# A nanobody against a GIY-YIG nuclease family protein

How do you grip a surface where acids, bases and greasy side chains sit side by side? Covering the greasy parts pays, but any charge stripped of water along the way needs a new partner. That is the problem posed by our target, a GIY-YIG nuclease family protein from Thiolapillus sp. Every structure and effect I describe comes from computer prediction, and real binding may differ.

Here is the target sequence, possibly a single domain: MSLLYHPSTIRVRKIILSNWSLLQARTEVAKIFSRPPLIAYKRDTNIRDMLVRSKLRQPATRTPGTTPCNQEKCKTCPFICTNVSIKGPKSKMNITKQFNCQTYNIVYVIHCTKCAKLYIGETGRTLDTRFKEHLADIKHHRDKPVANHFNQAGHSIHNIRVKGLWLLFTDNASDRKDMESHLIDKLGSRRPGGINENYCFTVLSS

Here is the starting nanobody, our binder: QVQLVESGGGLVQAEGSLRLSCLVSGDIGDIYVLGWYRQAPGKQREFVARIFDTDATKYADSVRGRFTISKDNSKKTLYLQMGSLQPEDTAVYYCRLEDYGLYWGQGTQVTVSS

Structure prediction before any mutation:
């Protein structure tokens, strides 16, 4: 059975990555695309869809990067950086995945607007949940890399910004940590050029 | 459209070697992570190896020292050199474009006889 309605464009790839739960075609087409090699882009153009799905339709309005979730209780929204470019001491990259404060299973980046240094971290929980822990560490002057950086002279909570960096598609902490380590090395976010700790150098003396 | 095509599988005796290939084709952007996974009968698909855009590699403990992942960017081909093969390596091996999660190859069967 061939995939007769399967488009072959870079747009299809973005749709698949951005809207995982919406990859299923409409009912009459979903039967054809239920197989594992389903690479289909969903197009929903009827009037009923416009009226009912205005709050659920995300496939056609994709915006790479991180957007505020705009929930009333979210303390993370004011710190969100929507810029899709990230530059570290060793390289730069563009963010192609979509995030908000409630995205989970990610690698994220904290950026200092004062000195441009980066901290790269990972979380299996939401960005909001993890970032609030960093804010609490700062508030309580905990001996943690992010807290130590933003509590030094000339820095403050007004200099902190956060965004998603990489979205994991497997719920596997090992995969997430591998990607975190790779991005720390790629962008150069370890001390002294960044905020991440330099623990791998302590292993060299063994 | 992105396609992943594995090849190089087959039947091999224990302690033998195989080299798997995965051709990545189609209109794709930057690729940061490519990987090999495998699925033995009755088991879940498991990680074997990955290679990053910087050529850094990561291996599952069960294959470290025996398997080597590599790539050729000009040919858009991912490789897995498998040495010292054992019967427990018998599985369908899948190539994956990990950047996007949904792009798997069809798989290639590797069978290691005792």

Numbering runs sequentially along each chain, with no antibody scheme. Each variant is made from the best design so far, the incumbent, and compared with it.

At the start, the binder's CDR2 loop lies against a target helix. Binder Arg50 pairs with target Asp175 and Asp178, Phe52 covers target Asp178, Met179 and His182, and Asp53 reaches target His182 and Lys186. Both CDR1 and CDR3 touch Trp166, on a target strand.

## The helix and the loops around it

We begin with D53E, in CDR2. Here's my read: probably a large gain in affinity. Like the aspartate, the glutamate hydrogen-bonds to target His182 and forms a salt bridge with Lys186, though the binder settles a little differently. I infer that the extra methylene lets the carboxylate reach those partners more comfortably. This variant becomes the incumbent.

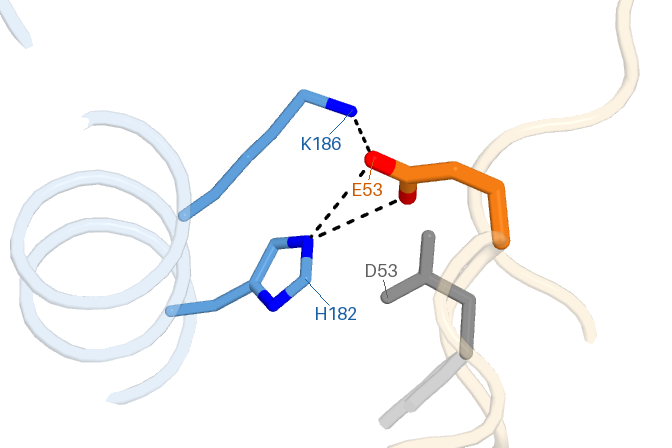
D53E beside target His182 and Lys186, with the old side chain in gray, the new one in orange and target residues in blue, as in every close-up. These views use one predicted model apiece and draw its polar contacts as dashes; the discussion ignores those that don't recur across predictions.

Next is Y32M, in CDR1. Predicted affinity stays about the same. In the incumbent, Tyr32 has no lasting hold on the target, while the methionine rests against target Trp166 in a different docking arrangement. That hydrophobic contact brings no evident net benefit, so Tyr32 stays.

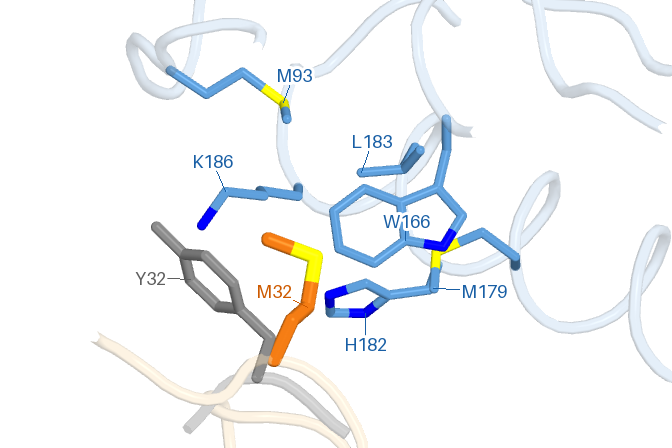
Y32M near target Trp166, Met179 and Leu183, with the old binder laid onto the new pose.

Now take F52V, R96F and L102W together. As a result, much of the predicted affinity is lost. Binder Phe52 covers target Met179 and His182, but the smaller valine keeps only His182. In CDR3, Phe96 leans on target Phe169, which the arginine only grazed, and residue 102 trades target Trp20, Leu23 and Gln24 for Leu167, Leu168 and Phe169. The binder docks differently, and we cannot divide the blame among the replacements.

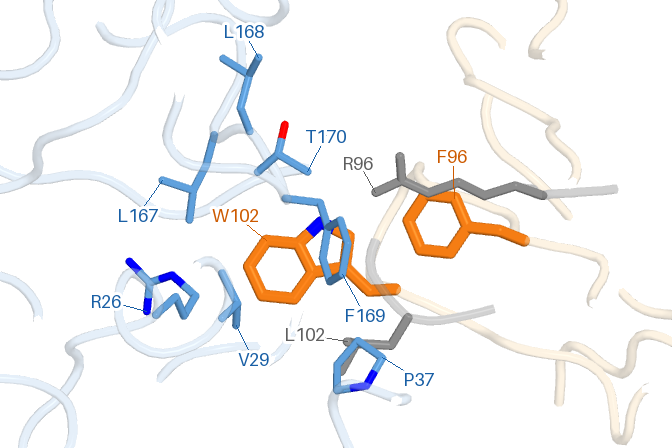
L102W and R96F with target Leu167, Leu168, Phe169 and Thr170.

The combination of E53D, A56G and Y103A is expected to weaken the complex greatly. The model cannot place this variant reliably. Binder Ala56 has no regular target partner, and Tyr103 only brushes target Leu22 and Leu23. Undoing the glutamate probably contributes, but the starting design docks with Asp53, so the other replacements may matter too.

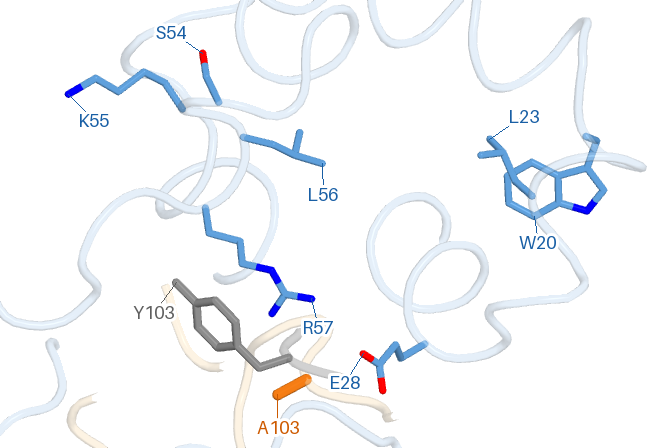
Y103A near target Trp20 and Leu23.

F52L, E53Y and K58N likely make a far looser binder than the incumbent. No dependable complex emerges. Together they remove the ring over target Met179 and His182, the acid facing Lys186, and the lysine paired with Asp178. Any of those losses could be costly.

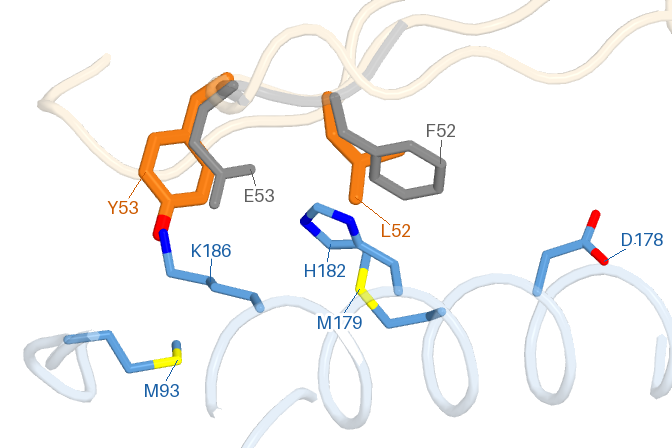
F52L and E53Y near target Met179, His182 and Lys186, with the variant laid onto the earlier design's pose.

My read on Y32V, G101T and L102A: probably a large loss in affinity. Binder residue 32 remains unengaged. Thr101 lies against target Phe169, which the glycine only skimmed, while Ala102 gives up the leucine's contacts around target Trp20. As the binder moves, its Glu98 picks up target Lys97, Trp166 and Phe169. Those additions leave the loss unexplained, and warn us against judging by new contacts alone.

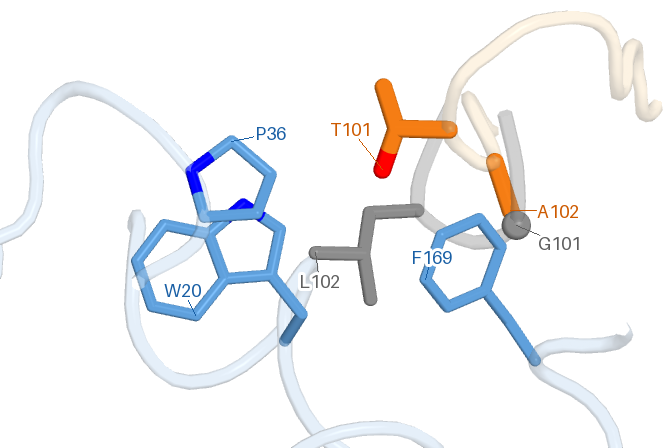
L102A and G101T near target Trp20 and Phe169, with the old binder laid onto the new pose.

With E53G alone, predicted affinity goes down sharply. Glycine has no side chain to offer target His182 or Lys186, and the binder's placement becomes uncertain. The lost polar contacts are the simplest explanation, although extra backbone flexibility could also contribute.

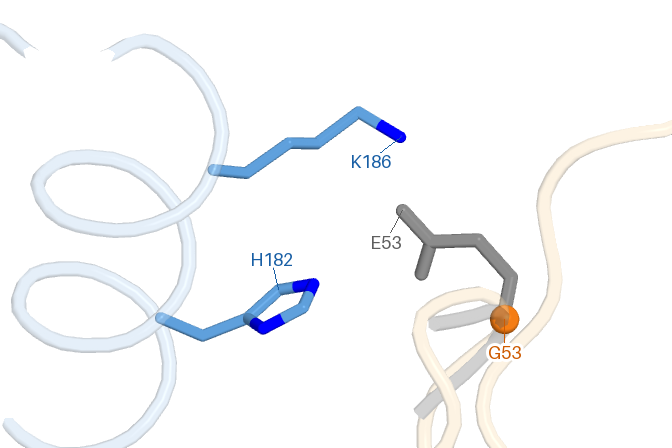
E53G by target His182 and Lys186, with the variant laid onto the earlier design's pose.

As a result of Y32I, G101N and L102V, a great deal of affinity is predicted to be lost. Neither Ile32 nor Asn101 finds a stable partner, and Val102 meets target Phe169 instead of the Trp20 region. The binder takes a different orientation. Both variants that replace Gly101 fare badly, perhaps because the loop needs glycine's freedom, but neither isolates it.

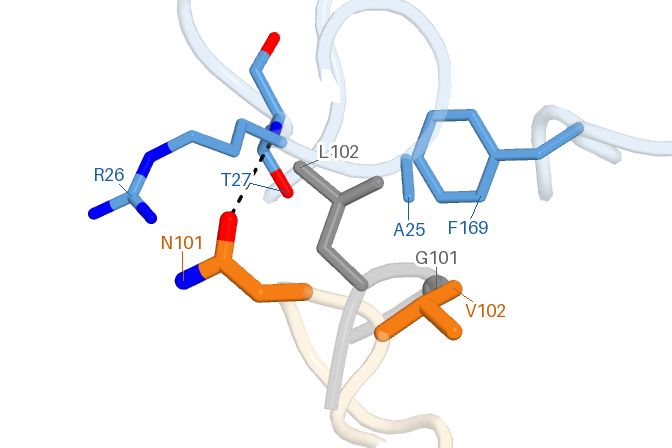
L102V and G101N near target Arg26 and Phe169, with the old binder laid onto the new pose.

## The surroundings of target His182

Note that F52K is expected to weaken the complex severely. The phenylalanine lays a flat, nonpolar face over target Met179 and His182, and with lysine the model finds no convincing fit. A flexible, charged chain is presumably a poor cover for that patch, even with target Asp178 nearby.

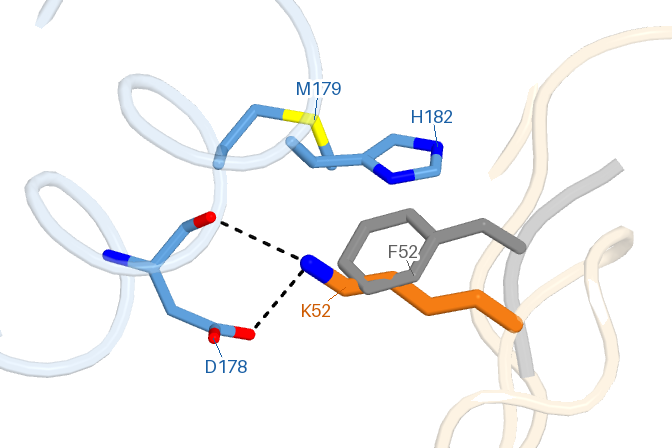
F52K with target Asp178, Met179 and His182.

E53Q likely makes the binder much looser than the incumbent. Again, the docking is unresolved. Glutamine has about the same reach as glutamate and can still hydrogen-bond, but it cannot form a salt bridge with target Lys186. This is our cleanest hint that the negative charge itself matters.

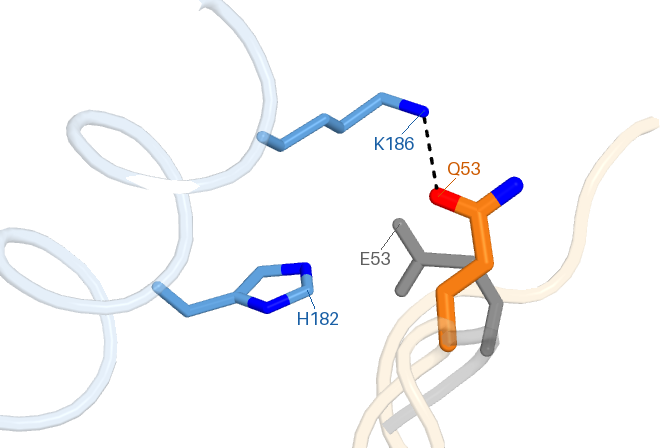
E53Q with target His182 and Lys186.

Here's my read on E53H, T54R and L102R: probably a steep drop in affinity. The model offers no trustworthy arrangement. The acid at binder position 53 disappears, and Thr54, which rests on target His182, becomes a cation that might repel Lys186. Arg102 also replaces a hydrophobic contact with target Trp20, so the causes are mixed.

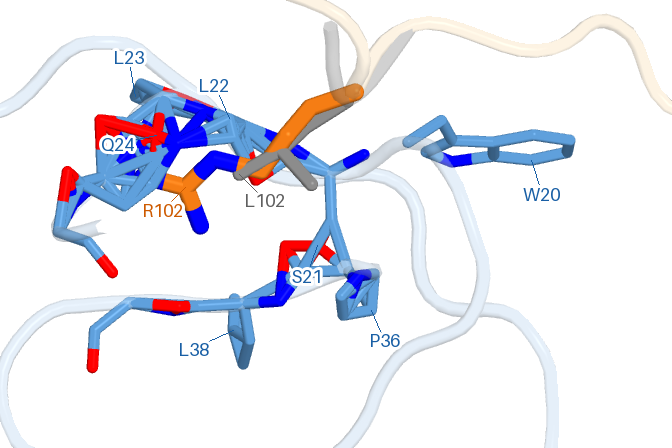
L102R near target Trp20, Leu23 and Gln24, with the variant laid onto the earlier design's pose.

## The strand and loops around target Trp166

For the CDR3 variant D99S, Y100D and L102D, predicted affinity goes up. Ser99 keeps the backbone hydrogen bond to target Lys97 but loses the aspartate's contact with Trp166. Asp100 hydrogen-bonds to target Thr96, whereas the tyrosine only grazed Lys97 and Phe169. Asp102 sits against target Phe169, leaving the Trp20 region, and in the adjusted pose binder Arg96 gains a hydrogen bond to target Thr170. CDR3 seems better seated on these target loops, though no single replacement can take the credit. All three carry forward.

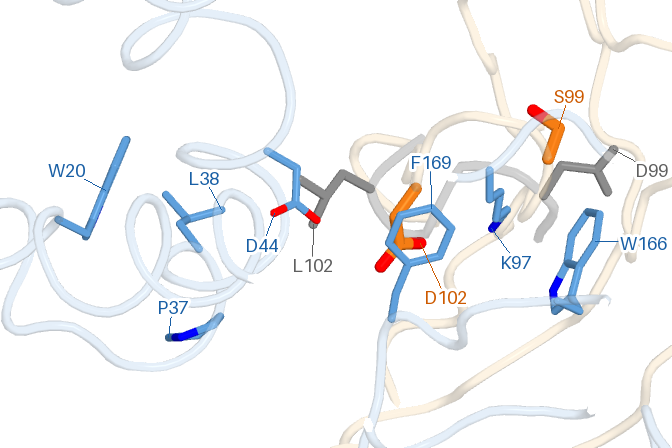
L102D and D99S with target Trp20, Lys97, Trp166 and Phe169.

As a result of G29S, I31L and D100W, predicted affinity is gained. Ser29 only brushes target Trp166. With a small change in pose, binder residue 31 keeps Trp166 but trades Lys186 for Leu183, a more natural partner for a hydrocarbon. Trp100 gives up the aspartate's hydrogen bond, instead resting on target Thr96 and making a backbone hydrogen bond with Lys97. Better nonpolar coverage is a plausible explanation, and this is our new incumbent.

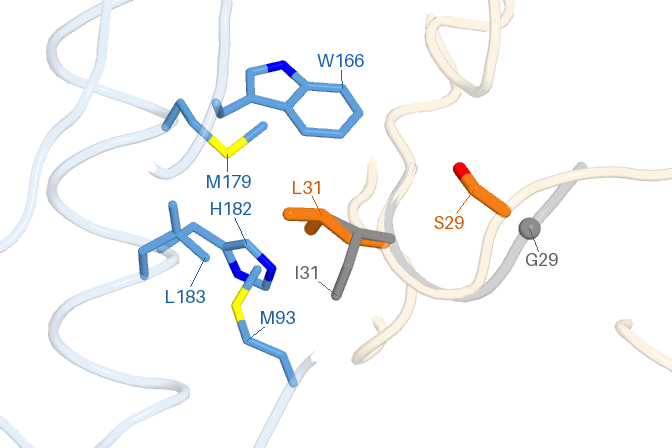
I31L and G29S near target Trp166 and Leu183, with the old binder laid onto the new pose.

R96Y, on its own, is expected to weaken the complex substantially. The arginine hydrogen-bonds to target Thr170, while the tyrosine only skims that residue and Phe169. The binder moves, and Trp100 loses its backbone bond to target Lys97. Binder Glu98 gains contacts with target Trp166 and the Phe169 backbone, apparently without compensating. I suspect the arginine helps hold CDR3 in register.

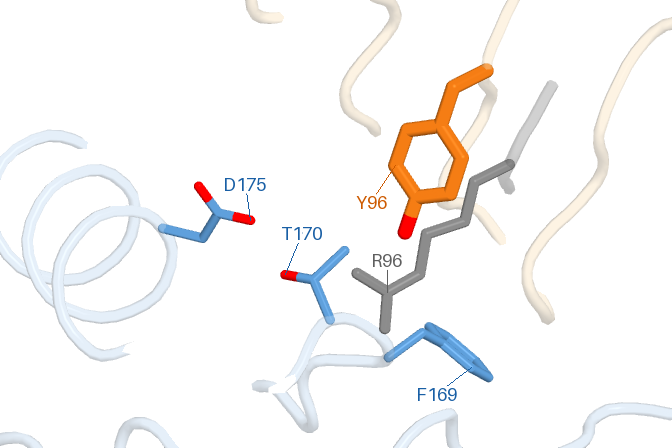
R96Y with target Phe169, Thr170 and Asp175.

## Across the helix and its neighboring surface

L31M, F52S and S99D likely make a much looser binder. No reliable docking is found. Serine cannot cover target Asp178, Met179 and His182 as the phenylalanine does, which fits the result with F52K. Still, the binder residues facing target Leu183 and Lys97 change too, and may contribute.

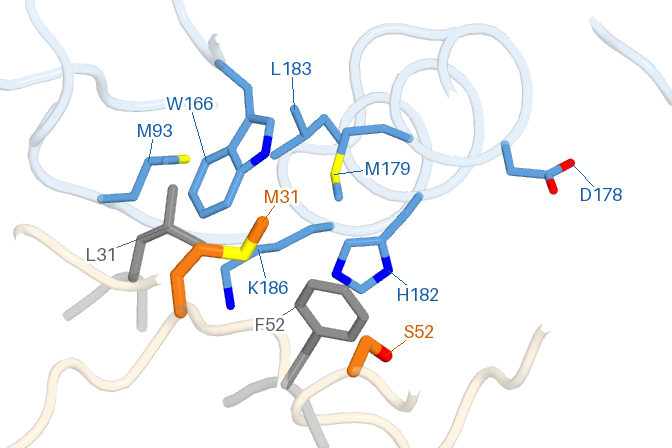
L31M and F52S near target Trp166, Met179, His182 and Leu183.

My read on R50K: probably no real difference. Lysine preserves the salt bridges to target Asp175 and Asp178, suggesting that either cation will serve. A shift also brings binder Phe52, Thr57 and Lys58 to target Leu204, Ser205 and Ser174, respectively, with no clear benefit. The incumbent keeps Arg50.

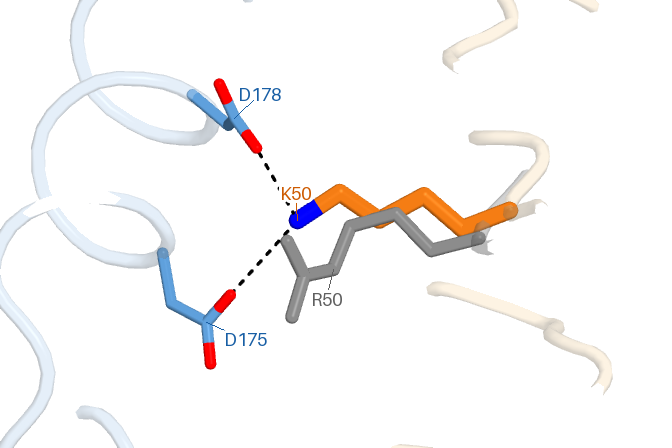
R50K with target Asp175 and Asp178.

For L31I, W100D and D102L, predicted affinity goes down. Ile31 touches target Met93, Trp166 and Lys186 but loses Leu183. Asp100 exchanges the tryptophan's contacts for a hydrogen bond to target Thr96, and residue 102 stays against Phe169. In the shifted complex, binder Lys58 and Arg96 gain salt bridges to target Asp178 and Asp175, apparently too little to compensate. The result supports Leu31, Trp100 and Asp102 as a group.

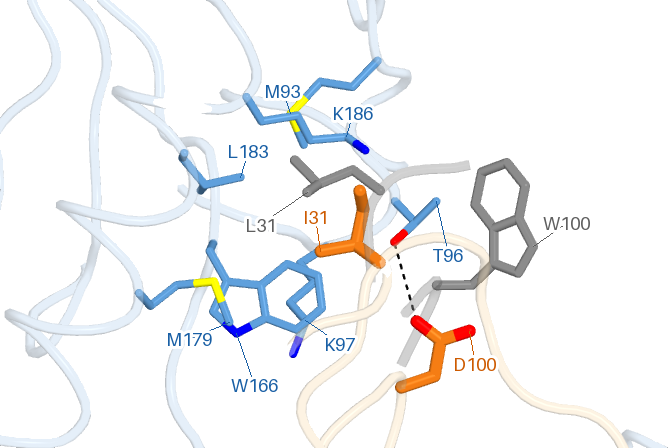
L31I and W100D near target Met93, Thr96, Trp166 and Lys186.

As a result of E53D, E98D and W100D, modelled affinity is lost by a wide margin. Asp53 retains target His182 and Lys186, and residue 98 leaves Phe169 to bond with Lys97 and Trp166. But Asp100 scarcely reaches target Thr96, and as the binder moves, its Arg96 lets go of Thr170. Binder Lys58 gains a salt bridge to Asp178, and Leu31 touches Lys186. The shorter acid at 53 and the missing tryptophan are both plausible causes.

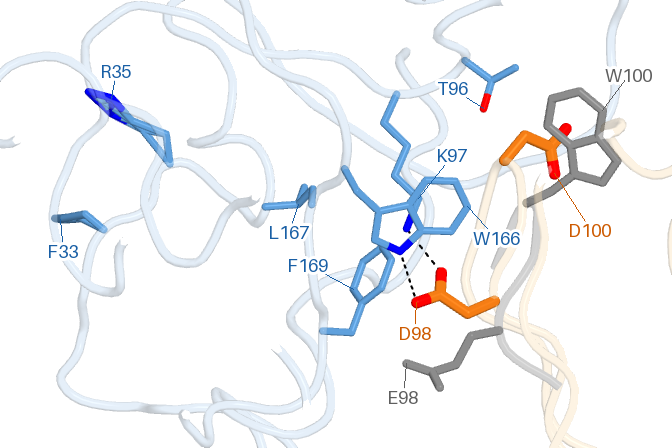
E98D and W100D near target Thr96, Lys97, Trp166 and Phe169.

## What this target asks of a binder

The best design overall carries G29S, I31L, D53E, D99S, Y100W and L102D. Its interface is modelled with confidence, and it is predicted to bind far more tightly than the start.

Here is its sequence: QVQLVESGGGLVQAEGSLRLSCLVSGDISDLYVLGWYRQAPGKQREFVARIFETDATKYADSVRGRFTISKDNSKKTLYLQMGSLQPEDTAVYYCRLESWGDYWGQGTQVTVSS

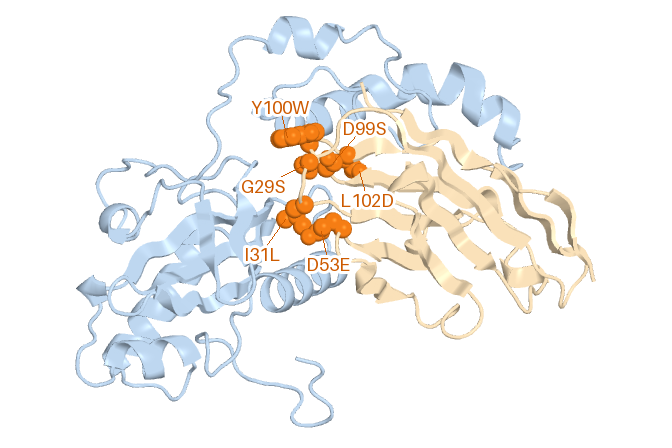
The whole final complex, with the target in pale blue, the binder in pale orange and side chains that differ from the start as orange spheres.

Along the target helix, the predictions favor a cation, an aromatic ring and an acid. Binder position 50 takes arginine or lysine against Asp175 and Asp178. Phe52 covers Asp178, Met179 and His182, with Thr54 and Lys58 alongside. Position 53 prefers glutamate, with both the charge and the reach for His182 and Lys186.

Beside the helix, they favor binder Arg96 bonding to target Thr170. They also favor Leu31 against Trp166 and Leu183, Ser99 and Trp100 along the Thr96 and Lys97 loop, and Glu98 and Asp102 against Phe169, though that evidence comes only from combined replacements.

The predictions argue against neutralizing or shortening Glu53, putting a charge in place of Phe52, or exchanging Arg96 for an aromatic ring. Replacing Gly101 deserves caution. Extra contacts are no guarantee either, since several variants gain them and are still predicted to bind less well.